The target was the chloroplastic ATP synthase epsilon chain: MTLNLRVMAPNRIVWNSEVEEIVLSTNSGQIGVLPNHAPLLTALDIGIIKIRLNGEWSTMALMGGFAMIDNNGMTILVNEAEKATEINPQEARENYKMAQKDLAKAEGGKQKIEANLAFKRAKARLEAIDVISFPVSN

The starting antibody Fv, with heavy chain (HC) and light chain (LC) each numbered sequentially, was: VH: QVQLVQSGAEVKKPGASVKVSCKASGYTLAIYFLHWVRQAPGQGLEWMGWIIPELRMTNYAQKVQGRVTMTADTSTSTAYMDLRSLRSDDTAVYYCARPGEDTNLGVWGQGTTVTVSS VL: DIVMTQTPLSLSVTPGQPASISCKSSQSLLYYGSVRVLYWYLQKPGQPPQLLIYEASKRASGVPDRFSGSGSGTDFTLKISRVEAEDVGIYYCMQVKDGKLTFGQGTKVEIK

Predicted complex (target, then binder):
């Protein structure tokens, strides 16, 4: 059994096929979606999506957006998404370290908010390419 | 095979409204972003906004926010851009466009000339 | 909003010679360690725009290899290694951020 998955950004279609299972992982938890899932409309925070097709799992980093489940289909609208295969691993590790460092140095208001968003994005990209344990909370 | 065909040229007076149509064929209009972009005579391209018809979601450029409404009728595969309170600097060719397989605005309508003159 | 600034605004080139067009953004387009949101278009006379380059450096299907894109952060370049008569038109860079698109002013390329 399958369901239709579309992952779209304003400038491109990132994914468009029937799939067997979808797992959304965000900062607020995981949402599992199988065929004939009940209708759902939700905002998505920065996180990853795992997609099972032909018995194999694929992973993408999602930079926030919306998800809608209806009529045995899921539509995800994002500002940006990256397939794990599109992410350079060394670059992702370096960006994560830099984002972590910048967050630790951020002072007040706007700088702290921006540094935290950059960190969440870098973390999601790193999670997408590897089974990565999050650093122990400081 | 995928085509966007737009309505014909319009001549309007300042303060009026114009509604440009964009008829899609060869694909399902409802499930794709549809963008509107305009080009004033001798000027560059200016993005106006997008719509996703299935979700009734829109996003408008700040310059036209409050004056533009983008809609679609999925039963006729036709999208619409309604621009109100027209000014002479709204004189332009208006395009509809959608994302292509190369991750960009790869399919464009032929353009609709809107002339605003007193 | 992001501002995209192209230079030069006009370029006259002898056939067979190289051309280079600069595009600068008012904010970095390095999201997540990559530039996925920078595009180049060519609008030939009397035609809608057509895609040349996506993700700053990747050629669209059917685009000749004399076109190349490069750049990172705020500074981007489109190069034509040998300009041909069919390359005449207006070149635009475009970016996508926060669900919004912004074009540069355009660079008109002419043959001398």

All structures and effects on binding described here were computed predictions, and none was measured.

In round 1, HC I31S in CDR-H1 was predicted to be detrimental to binding. Neither the starting design nor the variant could be placed reliably on the target, so no contact explained the cost of trading a branched hydrophobic side chain for a small polar one. The starting design remained the running best.

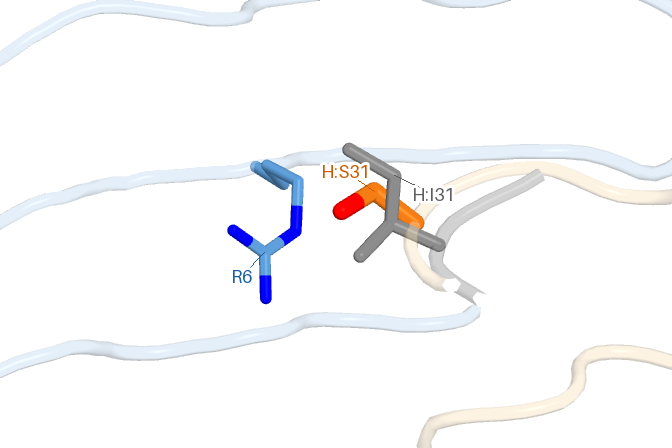
HC I31S is shown near target R6, with the old side chain in gray, the new one in orange and the target residue in blue. Only one of the repeated predictions is pictured each time, with dashes for its possible hydrogen bonds; the text goes by what most predictions agree on, which may be fewer bonds.

In round 2, HC F33V, in the same loop, appeared to leave predicted affinity lower. The change removed an aromatic ring, but the binding geometry was uncertain both before and after, and the loss could not be traced to a particular interaction. HC F33 stayed.

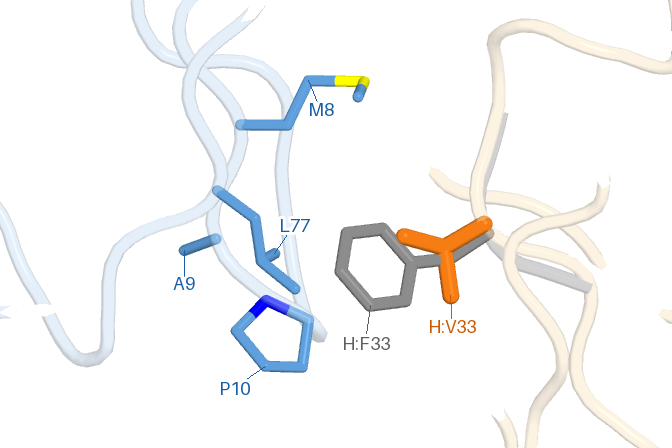
HC F33V is shown with target M8, A9, P10 and L77.

Round 3 scored HC H35W against the target and returned a loss in computed affinity. Tryptophan needs more room than histidine, although without a settled model of the complex, crowding was only a guess. The change was dropped.

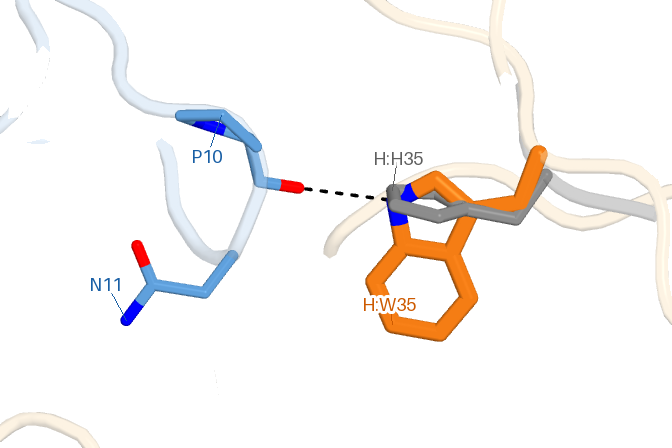
HC H35W is shown beside target P10 and N11.

In round 4, the HC N104G variant was predicted to associate with the target far more readily than the running best. With asparagine at this CDR-H3 position, the antibody had no dependable placement. With glycine it had one, in which the backbone of HC G104 hydrogen-bonded to the backbone of N11, in a target loop. Glycine has no side chain and can adopt conformations that other residues find costly, and either property may have let the two main chains meet. This variant became the running best.

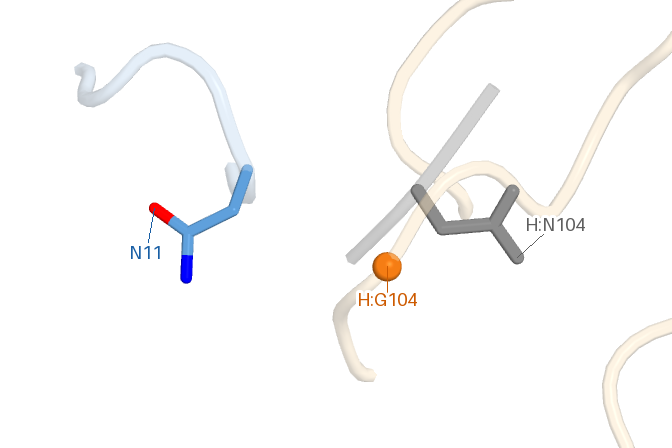
HC N104G is shown with target N11.

Round 5 brought LC Y39Q, in CDR-L1, which was expected to bind on par with the running best. The tyrosine had hydrogen-bonded to target N11, whereas the shorter glutamine only grazed it. Elsewhere, the backbone of HC I31 gained a hydrogen bond to target R6, and LC E55 formed a salt bridge with target R12 while also approaching the like charge of target E86. These gains and losses may have cancelled out. The change was not carried forward.

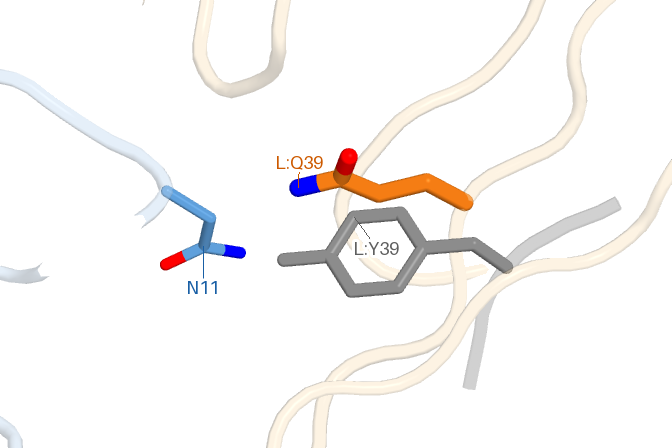
LC Y39Q is shown with target N11.

In round 6, LC L101F boosted predicted binding. The leucine in CDR-L3 had made no lasting contact with the target, but the phenylalanine rested against target P10 and N11. The broader ring probably filled space beside this loop that leucine had left open. HC Y32 also gained packing against target M8, while HC E54 lost a salt bridge with target R6. The change joined HC N104G in the running best.

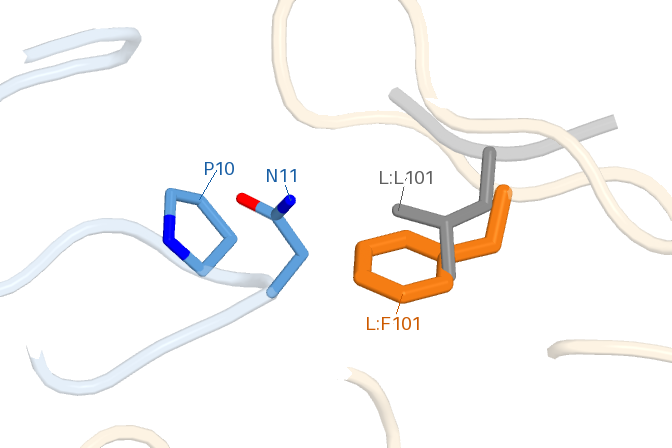
LC L101F is shown alongside target P10 and N11.

Applied to that design in round 7, HC E54I was predicted to benefit binding. The CDR-H2 glutamate, no longer paired with target R6, had sat close to another negative charge, target D70. Isoleucine removed that pairing and packed against target M68, so relief of repulsion and a new hydrophobic contact could both have helped. Next door, HC L55 gained contact with target F66.

The light chain shifted too. LC Y31 settled against target E82, and LC Y32 picked up target N95 while giving up its packing with target M63 and R121 and its backbone hydrogen bond to target R125. HC E54I was kept in the running best.

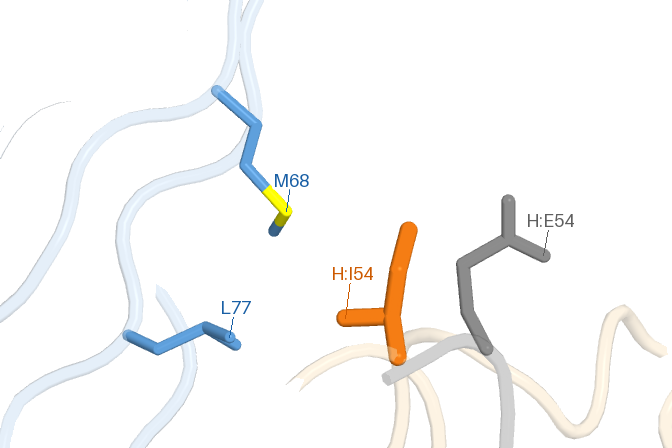
HC E54I is shown with target M68 and L77.

In round 8, LC R36P seemed to leave modelled affinity where it was. The CDR-L1 arginine had formed salt bridges with target E82 and E86 and a hydrogen bond to the backbone of the latter, though it also lay near the positive charge of target R12. Proline made no consistent contact. LC Y31 lost its packing against target E82, and LC Y32 recovered its backbone hydrogen bond to target R125. The contacts did not readily explain so little effect, although exposed salt bridges often contribute little, and removing the repulsion may have compensated. The arginine was retained.

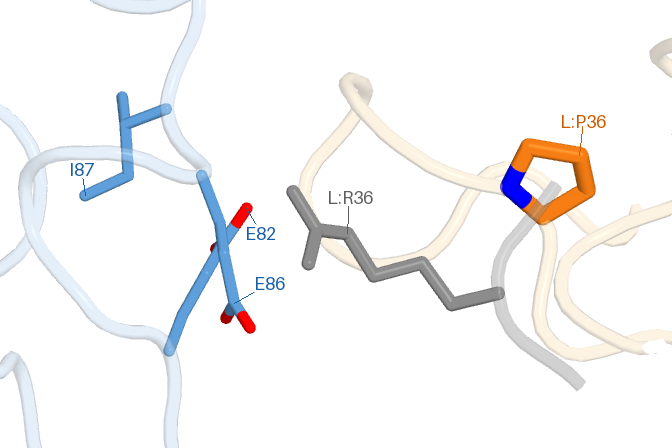
LC R36P is shown with target E82, E86 and I87.

Round 9 assessed LC G33A and found essentially no change in computed affinity. Glycine and alanine alike only brushed target E91, suggesting that the added methyl group had little to engage. LC D98 gained a salt bridge with target R121, while LC E55 neared the like charge of target E86. Packing was lost between LC Y31 and target E82, and between LC Y32 and target N95 and R125. The running best stood.

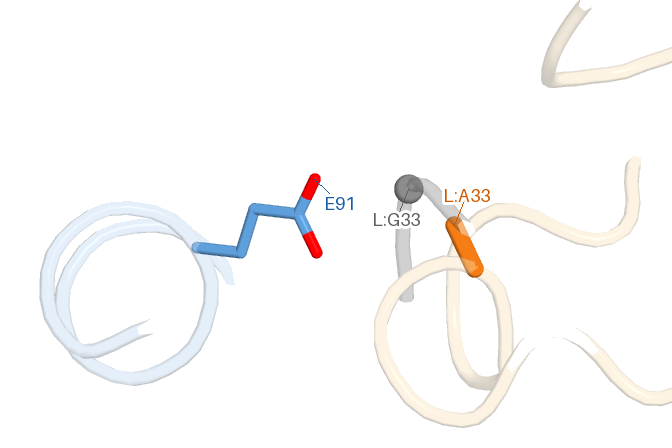
LC G33A is shown near target E91.

In round 10, the LC Y32N variant was predicted to associate with the target about as readily as the running best. The tyrosine had lain against the helical target residues N95 and R125. Asparagine lost the first contact, kept the second and added a hydrogen bond from its backbone to target R125. LC R36 meanwhile lost its salt bridge with target E86. An aromatic ring appeared dispensable here, but the change offered no advantage and was set aside.

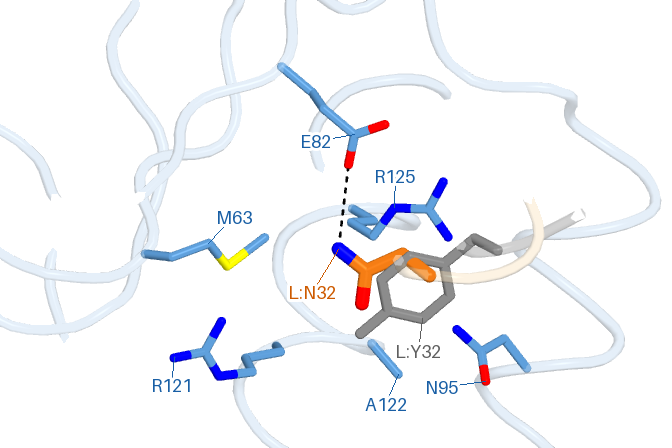
LC Y32N is shown among target residues including M63, N95, R121 and R125.

Round 11 repeated LC Y39Q, now alongside LC F101 and HC I54, and the variant was expected to bind more weakly than the running best. As before, the hydrogen bond to target N11 gave way to a glancing contact, and LC E55 approached target E86. This time HC T103 also lost its hydrogen bond to the backbone of target N11, packing against target R12 instead. LC Y31 and Y32 lost their packing with target E82 and N95, respectively. The compensating bonds gained in round 5 were not gained here, which may explain why the same change fared differently. LC Y39 stayed.

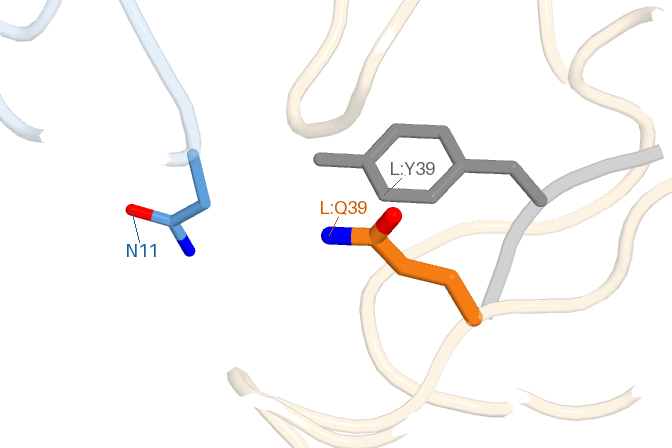
LC Y39Q is shown beside target N11.

In round 12, HC G104A reduced predicted binding. Alanine preserved the main-chain hydrogen bond with target N11, but neighboring HC T103 lost its own bond to that residue's backbone. HC F33 came away from target M8, LC Y31 lost its packing with target E82, and LC E55 drew near target E86. New packing of HC I31 against target M8 and a main-chain hydrogen bond between HC G100 and target I13 did not make up the difference. Even a methyl group seemed enough to disturb the fit, and glycine was kept.

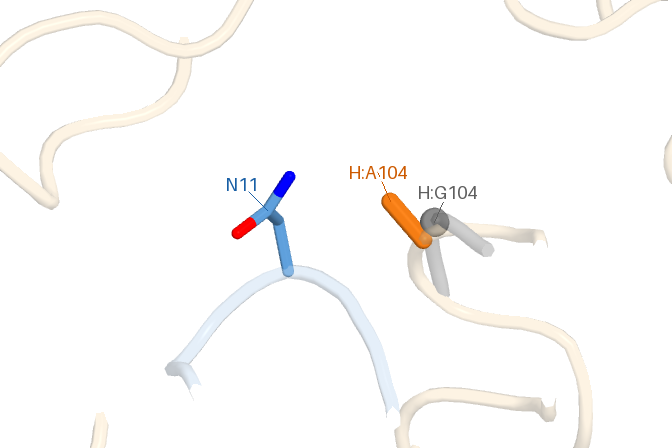
HC G104A is shown with target N11.

In round 13, HC Y32L in CDR-H1 was predicted to be detrimental to binding. Leucine touched the same target residues as tyrosine, M8 and I13. Elsewhere, LC V96 lost contact with target N11 and HC T103 gained contact with target R12. The local contacts did not account for the result, though the flat ring may have covered this surface better than a branched side chain. The change was not adopted.

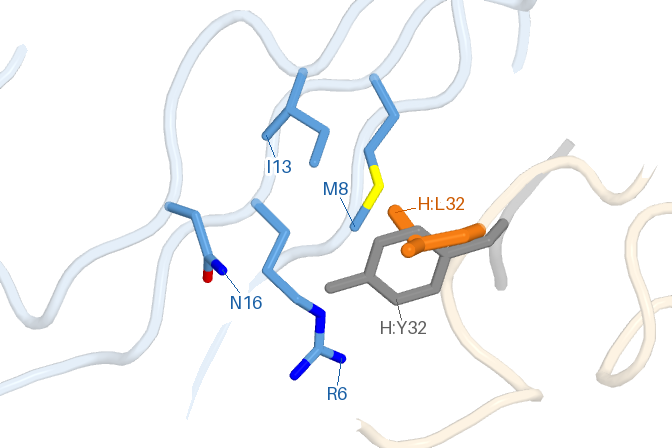
HC Y32L is shown with target R6, M8, I13 and N16.

In round 14, HC G104E appeared to leave predicted affinity far lower. Glutamate lay against target N11 without the main-chain hydrogen bond that glycine had made, and the bond from HC T103 to the same backbone disappeared as well. HC F33 and LC Y31 lost their packing with target M8 and E82, respectively, while HC E101 gained a hydrogen bond to target N16. Taken with asparagine and alanine, this suggested a position with little tolerance for any side chain. The running best was unchanged.

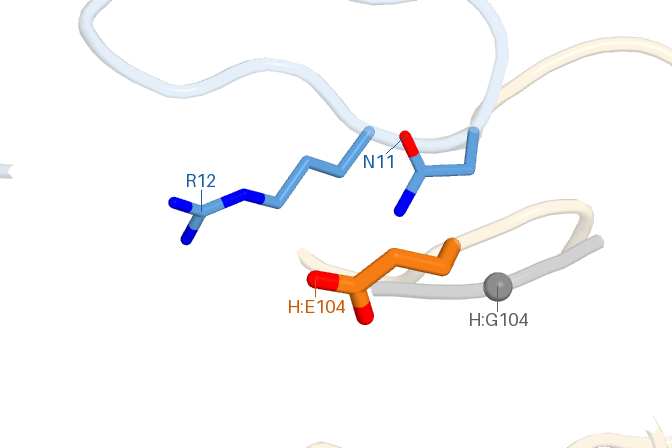
HC G104E is shown with target N11 and R12.

The best design overall carried HC N104G, LC L101F and HC E54I, and was predicted to bind far better than the start, through a confidently modelled interface: VH: QVQLVQSGAEVKKPGASVKVSCKASGYTLAIYFLHWVRQAPGQGLEWMGWIIPILRMTNYAQKVQGRVTMTADTSTSTAYMDLRSLRSDDTAVYYCARPGEDTGLGVWGQGTTVTVSS VL: DIVMTQTPLSLSVTPGQPASISCKSSQSLLYYGSVRVLYWYLQKPGQPPQLLIYEASKRASGVPDRFSGSGSGTDFTLKISRVEAEDVGIYYCMQVKDGKFTFGQGTKVEIK

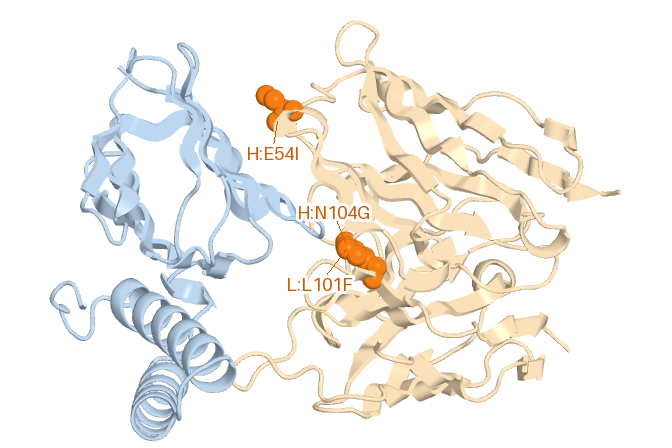
The whole final complex is shown with the target in pale blue, the binder in pale orange and the side chains that differ from the start as orange spheres.

Above all, the predictions favored a close fit around target P10 and N11. That meant glycine at HC 104, hydrogen bonds from HC H35, HC T103 and LC Y39, and an aromatic ring at LC 101. On the target's strands they favored aromatic residues at HC 32 and 33, around target M8, and a hydrophobic one at HC 31. Isoleucine was preferred to an acid at HC 54, where it joined HC I52, L55 and M57 over the hydrophobic patch of target F66, M68 and L77. LC 32, 33 and 36 each tolerated the one replacement tried and seemed less critical. The predictions argued against any side chain at HC 104, a negative charge at HC 54, smaller residues at HC 31 to 33, tryptophan at HC 35 and, in the best design, replacing LC Y39 with glutamine.